The binder covers a surface of a DUF5085 family protein where a helix, carrying both greasy and charged side chains, lies beside loops rich in aromatic rings.

Target: MKEVNGIAQLGEIIDYKNKITELILSDADLCKALYYSENNFLDQPEISDSALLLYSKVFPYLFVPKVETVPSTFLTVSAGGYSKVHDVYHSGLIIIRIFTHRDLHRTSYEYTRTDYVMRKMDGFLSNAKGFGIGRLQFNEMNPLTVNEDYQGVYLQYKCVDFN

Starting minibinder, 67 residues: SDISLEYAIENSYASLENYKDLDKELLEKYIEKFKEESKNAKTAEEAFELMMKLEREFVDEFEEENS

This is the structural model for those sequences.
């Protein structure tokens, strides 16, 4: 396999987005958190086809919600932190954004919907026992406000170089 | 669908514009390609899939030109 500084990392970021999207869609409980508006979403039936969430609740690129007819939670995976290195370009960051409608944060559990989704995403990306994505290093988490109806958090992971 | 075709196209342009600092001239080529090809998209899903395809093509061409 040919490795190229920075440029391979940029194309690799696209591959990471696809992998992360697959992880999201493969987790039954996370999919429930995104699909159901009920505050007891974990008690609801497993959804039969998680692919229905792709491009409706789960976006492997920059998506920002506007006013929706039905309150929703959206989860986006994007790249950022592009940098120019002599002769080579690369992206340094994977950015996870969680946008939860103000009516959907409160749940019947001891945590908010946003906190639940955030912990699941961090578990995927930081926890080697689950996935083996050892090239992502947690960088930061901060609140995210988009408009009057949607708030949440973003998580950033630094893409570390090949060994 | 919760997302209209019109909004999906709007978001797709915004997503592609994230690459403008890498190579504005090359990005303009792919923006025009999206503009033409998205006329055939009938659903939000089709527009997003087209954008993802063109994003990959842009990145591949950019990396080839800068290798």
């Amino acid at each position: 396999m040919k490795e190229v500084n920075g440029i391979a990392q940029l194309g690799e970021i696209i591959d990471y987005k696809n992998k992360i999207t697959e992880l999201i869609l493969s987790d039954a409980d996370l999919c429930k958190a995104l699909y159901y508006s009920e505050n007891n979403f974990l008690d609801q039936p497993e959804i039969s086809d998680s692919a229905l969430l792709l491009y409706s609740k789960v976006f492997p690129y920059l998506f920002v919600p506007k006013v929706e007819t039905v309150p929703s939670t959206f989860l986006t995976v994007s790249a950022g932190g592009y940098s120019k290195v002599h002769d080579v370009y690369h992206s340094g960051l994977i950015i996870i954004r969680i946008f939860t409608h103000r009516d959907l944060h409160r749940t019947s559990y001891e945590y908010t919907r946003t906190d639940y989704v955030m912990r699941k995403m961090d578990g995927f990306l930081s926890n080697a026992k689950g996935f083996g994505i050892g090239r992502l290093q947690f960088n930061e988490m901060n609140p995210l406000t988009v408009n009057e109806d949607y708030q949440g958090v973003y998580l950033q992971y630094k893409c570390v170089d090949f060994n | 669908s919760d997302i209209s075709l019109e909004y999906a196209i709007e978001n797709s342009y915004a997503s592609l514009e994230n690459y403008k600092d890498l190579d504005k001239e090359l990005l303009e080529k792919y923006i025009e390609k999206f503009k033409e090809e998205s006329k055939n998209a009938k659903t939000a899903e089709e527009a997003f899939e087209l954008m993802m395809k063109l994003e990959r093509e842009f990145v591949d061409e950019f990396e080839e030109e800068n290798s």

The binder's third helix runs from target Tyr55 and Tyr61 past Ile14 to Leu10, while its first helix meets target Phe63 and Lys66. All structures here come from a model, and every effect on binding is predicted from them, not measured. Each step makes substitutions in the baseline, the best binder so far.

Q: Binder Ser15 grazes target Tyr61 and Leu62, while binder Glu63 touches target Ile7 and hydrogen-bonds to Gly11's backbone. True or false: with S15A and E63L, predicted binding weakens.

A: False; it is about the same, and the baseline stays. Ala15 rests against target Tyr61 and Leu63 against target Leu10, so nonpolar contact may offset the lost hydrogen bond.

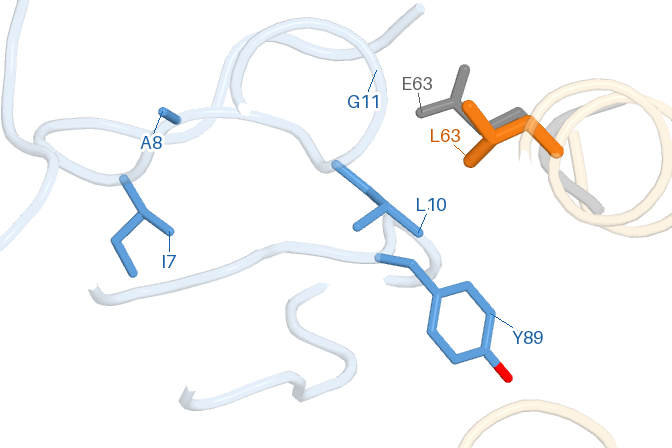
E63L, with the old side chain gray, the new one orange, and target residues including Ile7, Leu10 and Gly11 blue. Here and below, any dashes link polar atoms that lie close in one sampled model; some don't hold up in repeat predictions, and the text doesn't count them.

Q: Binder Ile3 nestles against target Phe59 and Phe63; binder Glu55 touches target Ile14 and forms a salt bridge with Lys17. Do I3M and E55L improve predicted recognition?

A: No, it worsens greatly, and the variant cannot be placed reliably. Leucine cannot keep the salt bridge, a plausible cause, though methionine may also fit poorly.

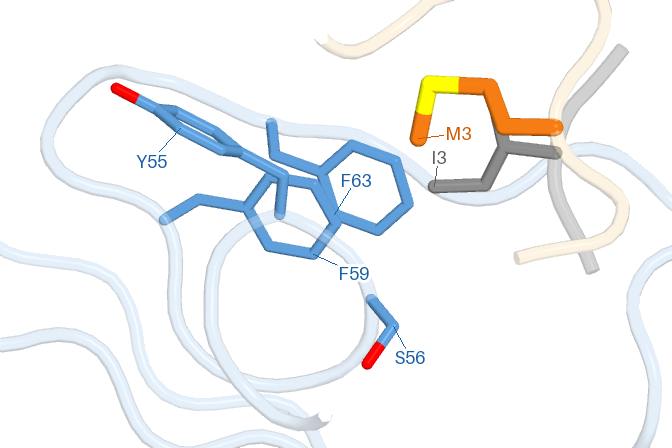
I3M beside target Phe59 and Phe63.

Q: Binder Leu22 leans on target Tyr89, and binder Phe62 on target Leu10. Is the variant with L22K and F62W a stronger binder?

A: No, it is predicted to be far weaker, with no dependable pose. Added charge at one nonpolar contact, or added bulk at the other, may be responsible.

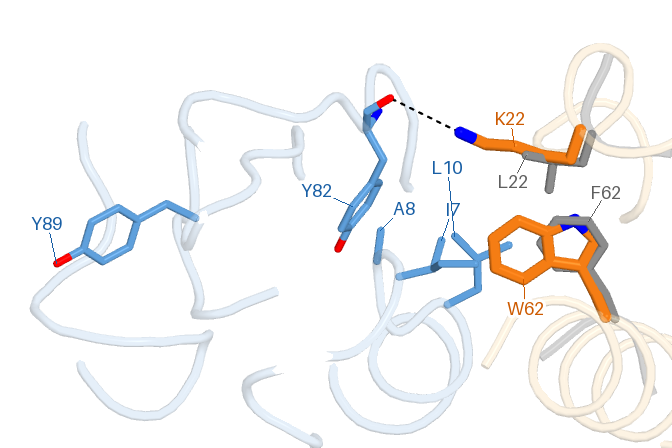
F62W and L22K with target Leu10, Tyr82 and Tyr89.

Q: Binder Val59 touches target Leu10, and binder Asn66 touches target Ile7. Would binding be better or worse after V59Y and N66S?

A: Worse, according to the prediction. The new arrangement is uncertain, but tyrosine may be too large for valine's place.

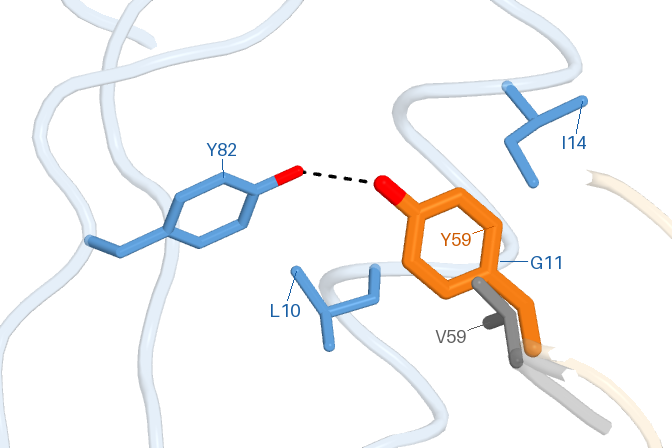
V59Y near target Leu10, Gly11 and Ile14.

Q: Binder Glu49 lies against target Tyr55. I'm curious: does E49Q leave the target more firmly bound?

A: No, about as firmly in the model, so it is not kept. Glutamine retains that contact, and binder Val59 gains one with target Ile14. The negative charge seems dispensable.

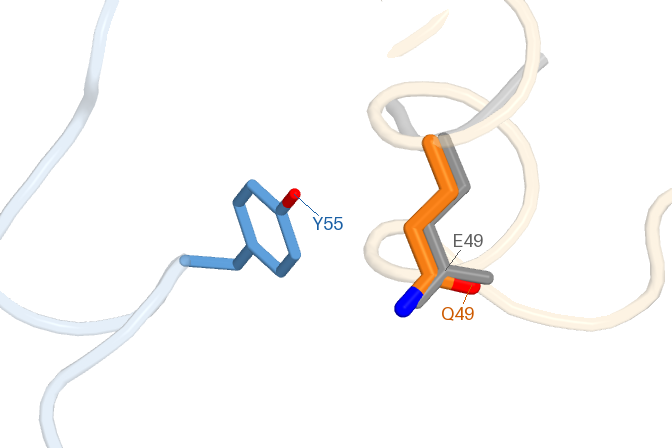
E49Q beside target Tyr55.

Q: Binder Asp2 has no steady partner, while binder Val59 meets target Leu10. Does the variant with D2E and V59H bind more tightly than the baseline?

A: No, it is expected to bind less tightly, and its placement is unclear. Like tyrosine, histidine puts a polar ring where a small greasy side chain may fit better.

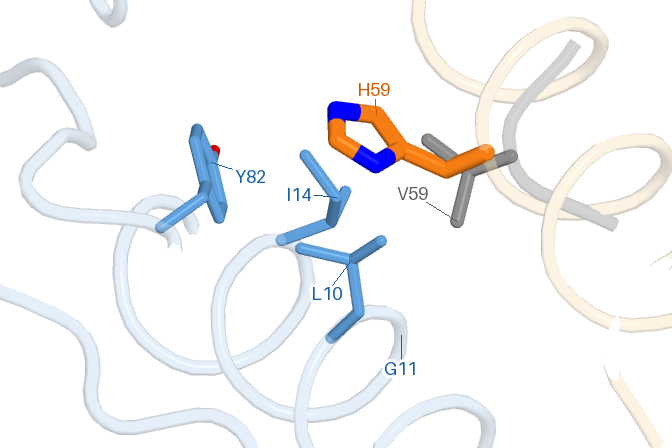
V59H near target Leu10, Gly11 and Ile14.

Q: Binder Asn18 only brushes target Tyr82. True or false: with N18L, the binder no longer binds as well.

A: False; predicted binding is similar, and the baseline stands. Leu18 reaches target Leu62 and binder Val59 reaches target Ile14, but these contacts bring no evident benefit.

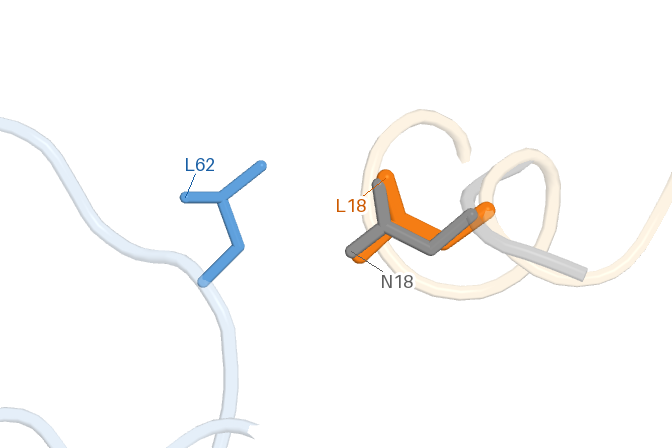
N18L beside target Leu62.

Q: Binder Asn66, near the chain's end, rests on target Ile7. Does N66L improve recognition?

A: No; computed recognition is essentially unaffected, so asparagine stays. Leucine merely skims target Asp87, Val88 and Tyr89, probably burying too little to matter. Binder Glu63 meanwhile shifts from target Ile7 to Leu10.

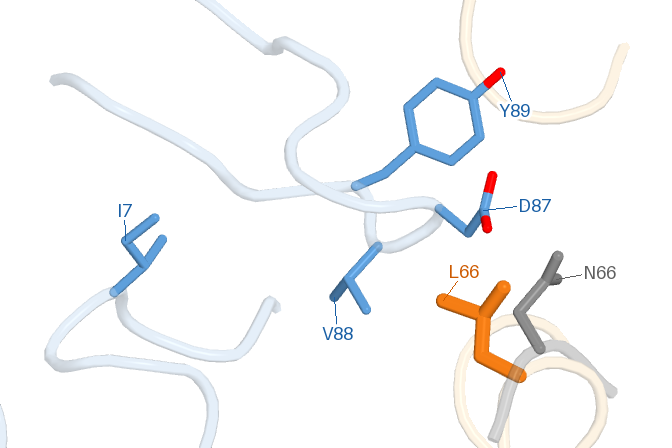
N66L with target Ile7, Asp87, Val88 and Tyr89.

Q: E49R reverses the charge of binder Glu49, which sits against target Tyr55. Is this a stronger binder?

A: Yes, it is predicted to be stronger and becomes the baseline. Arg49 keeps the contact, binder Asn11 gains a hydrogen bond to target Leu62's backbone, and binder Glu63 reaches target Leu10. Since neutral glutamine changes little, arginine's length or the attraction between its positive charge and the aromatic ring may explain the gain.

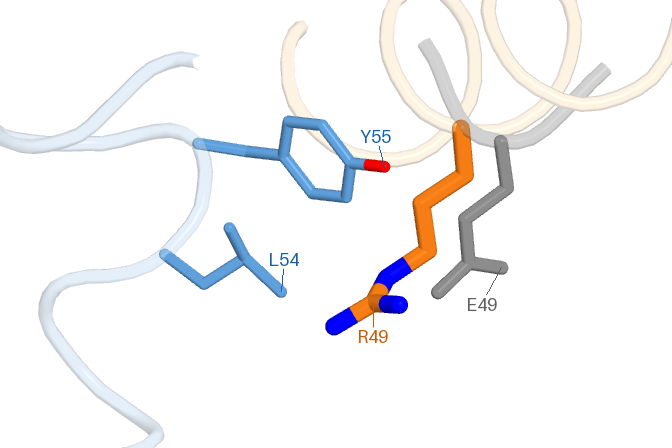
E49R beside target Leu54 and Tyr55.

Q: Binder Tyr19 contacts target Tyr82, and binder Arg49 contacts target Tyr55. Would binding be better or worse after Y19L and R49T?

A: Far worse, the model suggests, and it finds no convincing pose. Both replacements are smaller and may fall short of their tyrosine partners.

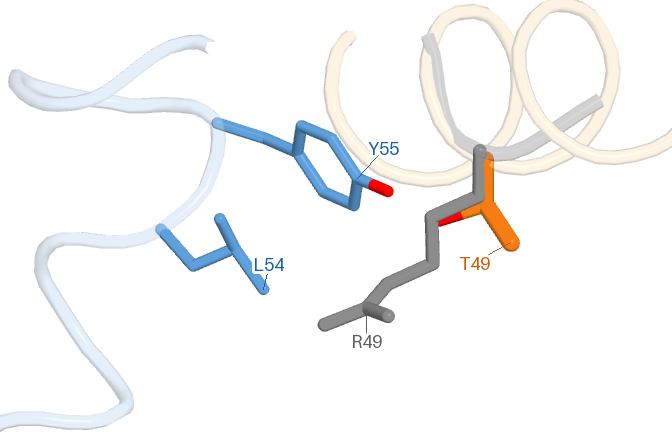
R49T beside target Leu54 and Tyr55.

Q: Binder Glu55 pairs with target Lys17 and touches Ile14; binder Val59 now meets target Leu10 and Ile14. I'd appreciate your insight: do E55G and V59I give a firmer hold?

A: No, the predicted hold is much looser and the geometry unresolved. Glycine removes the salt bridge and tends to destabilize helices, though crowding by isoleucine could contribute.

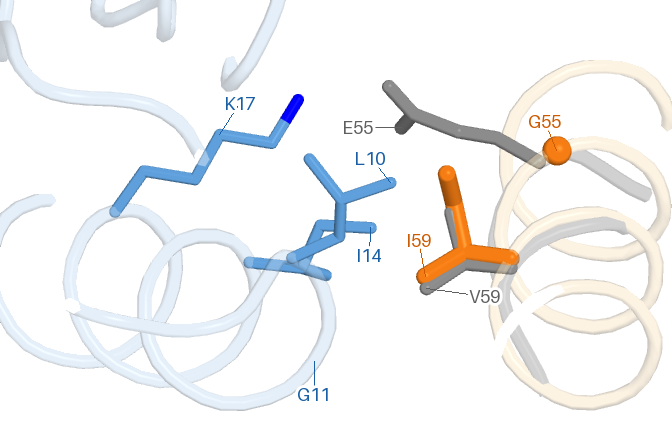
E55G and V59I, laid onto the earlier design's pose, with target Leu10, Ile14 and Lys17.

Q: Binder Ser15 now hydrogen-bonds to target Leu62's backbone, and binder Met51 touches target Tyr61. Does the variant with S15N and M51F bind more tightly?

A: Yes, far more tightly by prediction, and both substitutions enter the baseline. Asn15 keeps the hydrogen bond while settling against target Tyr61 and Leu62, and Phe51 meets that same tyrosine. A snugger fit around its ring may outweigh the contacts that binder Tyr7 and Asn11 lose with target Val64. Neither substitution can claim the credit alone.

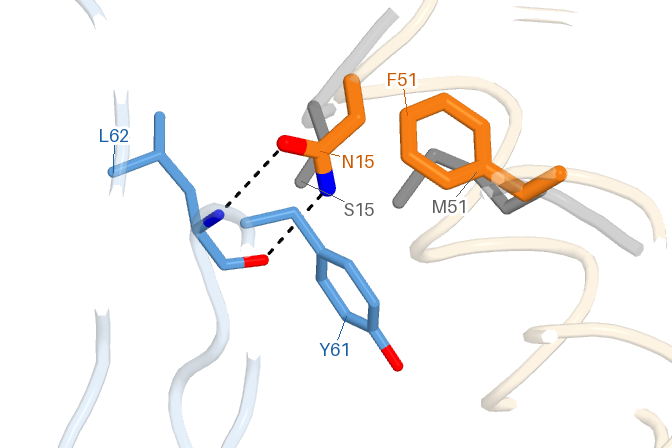
S15N and M51F beside target Tyr61 and Leu62.

Q: Binder Glu55 and Arg56 form salt bridges with target Lys17 and Asp15, respectively. Both touch target Ile14, and the arginine hydrogen-bonds to target Gly11's backbone. True or false: E55N and R56K weaken binding.

A: True; predicted binding falls sharply, leaving no trustworthy pose. Asparagine lacks glutamate's charge, and lysine, although positive, may not reproduce arginine's hydrogen bonding.

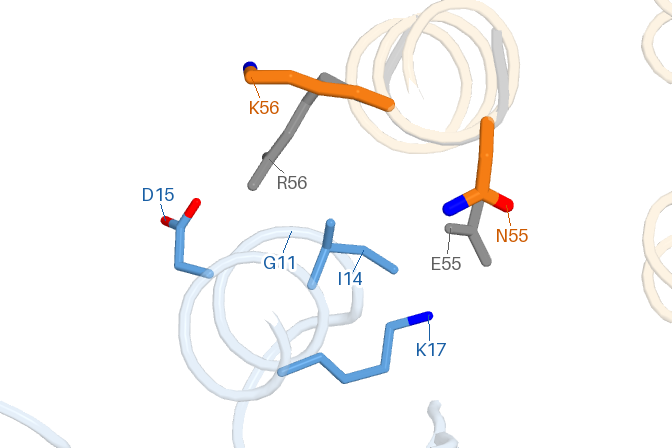
R56K and E55N, laid onto the earlier design's pose, with target Ile14, Asp15 and Lys17.

Q: Binder Phe48 sits among target Tyr55, Phe59, Tyr61 and Phe63, while binder Arg56 engages target Gly11, Ile14 and Asp15. Do F48N and R56Q improve recognition?

A: No, modelled recognition is far worse, and the contacts cannot be trusted. The cause could be the missing salt bridge, a polar amide among aromatic rings, or both.

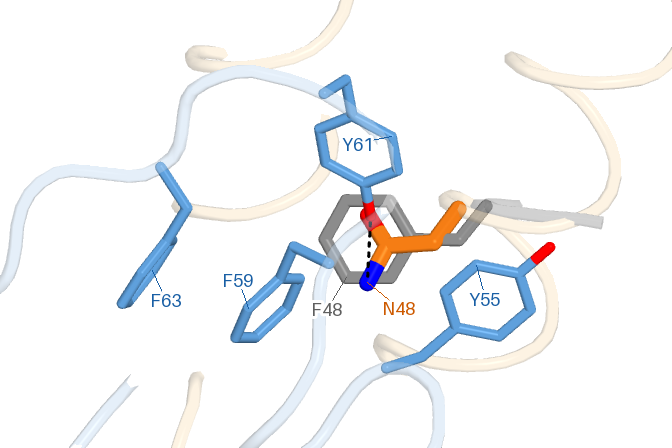
F48N among target Tyr55, Phe59, Tyr61 and Phe63.

Q: Binder Asn15 touches target Tyr61 and Leu62, bonding to the latter's backbone; binder Lys24 has no lasting target contact. Do N15A and K24E make a stronger binder?

A: No, a weaker one is predicted. Ala15 retains only target Tyr61, and Glu24 finds no steady partner. The lost hydrogen bond and packing are the likelier cause, although alanine here is tolerated in the starting design and the charge reversal could also matter.

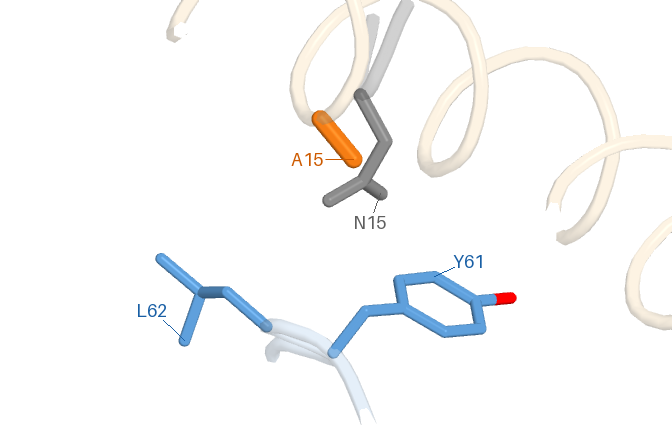
N15A beside target Tyr61 and Leu62.

Q: Binder Met52 lies against target Tyr55, Pro60 and Tyr61. Binder Glu63 touches target Leu10 and hydrogen-bonds to the backbone there and at Gly11. Would binding be better or worse after M52I and E63W?

A: Much worse, as computed. Ile52 keeps the same neighbours, but Trp63 gives up the backbone bonds for contact with target Ile7, and binder Asn11 loses its bond to target Leu62. Those losses may explain the drop, as may isoleucine's branched shape.

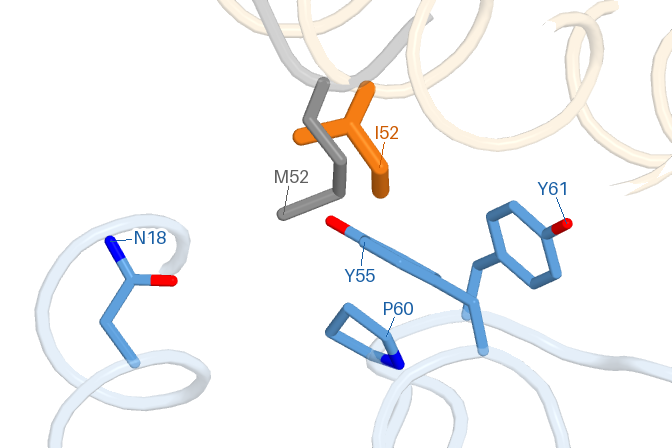
M52I with target Tyr55, Pro60 and Tyr61.

Q: Binder Phe48 contacts target Tyr55, Phe59, Tyr61 and Phe63, and binder Glu63 holds the target backbone at Leu10 and Gly11. I wonder: do F48A and E63D leave the target more firmly bound?

A: Yes, more firmly in the model, and this becomes the baseline. Ala48 keeps only target Tyr55 and Tyr61, while Asp63 preserves glutamate's contacts. The contacts do not explain the gain; perhaps the shorter side chains let the helix seat more comfortably.

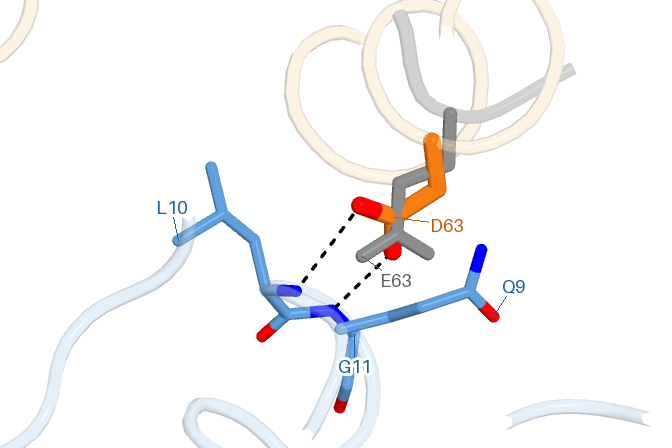
E63D beside target Gln9, Leu10 and Gly11.

Q: Binder Met52 meets target Tyr55, Pro60 and Tyr61; binder Arg56 touches target Ile14 and pairs with Asp15. Does the variant with M52V and R56F bind more tightly?

A: No, it is predicted to bind far less tightly. Val52 misses target Pro60, and Phe56 keeps target Ile14 without the salt bridge. Binder Glu45 gains contact with target Tyr55, but binder Asn11 loses its bond to target Leu62. Shorter reach and lost charge pairing are both plausible causes.

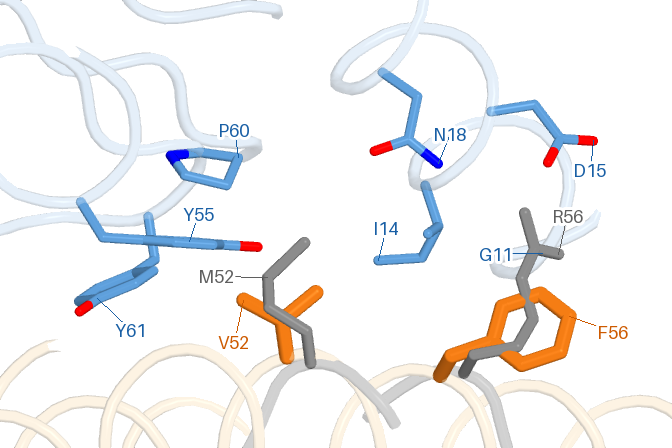
M52V and R56F with target Ile14, Asp15, Tyr55, Pro60 and Tyr61.

The best design carries S15N, F48A, E49R, M51F and E63D. It is predicted to bind far better than the start, with a confidently modelled interface.

Final sequence: SDISLEYAIENSYANLENYKDLDKELLEKYIEKFKEESKNAKTAEEAARLFMKLEREFVDEFDEENS

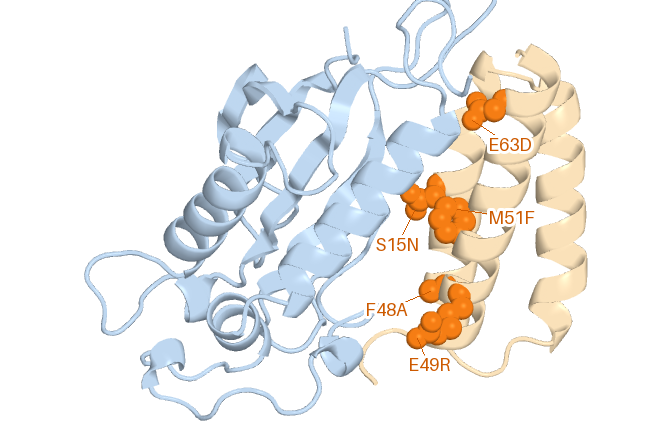
The final complex, with the target pale blue, the binder pale orange and side chains that differ from the start as orange spheres.

At the target's aromatic loops, the predictions favor binder Arg49 against target Tyr55, and binder Asn15 and Phe51 together around target Tyr61, alongside the binder's flexible Met52. Binder Tyr7, Asn11 and Asn15 supply hydrogen bonds to the loop backbone, while binder Ile3, Tyr19 and Leu22 cover further target rings. Binder position 48 needs no ring of its own, as alanine serves when paired with Asp63.

Along the target's helix, they favor complementary charges, with binder Glu55 facing target Lys17 and binder Arg56 facing target Asp15. The binder's compact Val59 and aromatic Phe62 cover target Leu10, and its Asp63 bonds to the nearby backbone. The changes to avoid in the binder appear to be removing those salt bridges, putting a polar ring at 59, or using a branched side chain at 52, though each warning rests on substitutions made in pairs.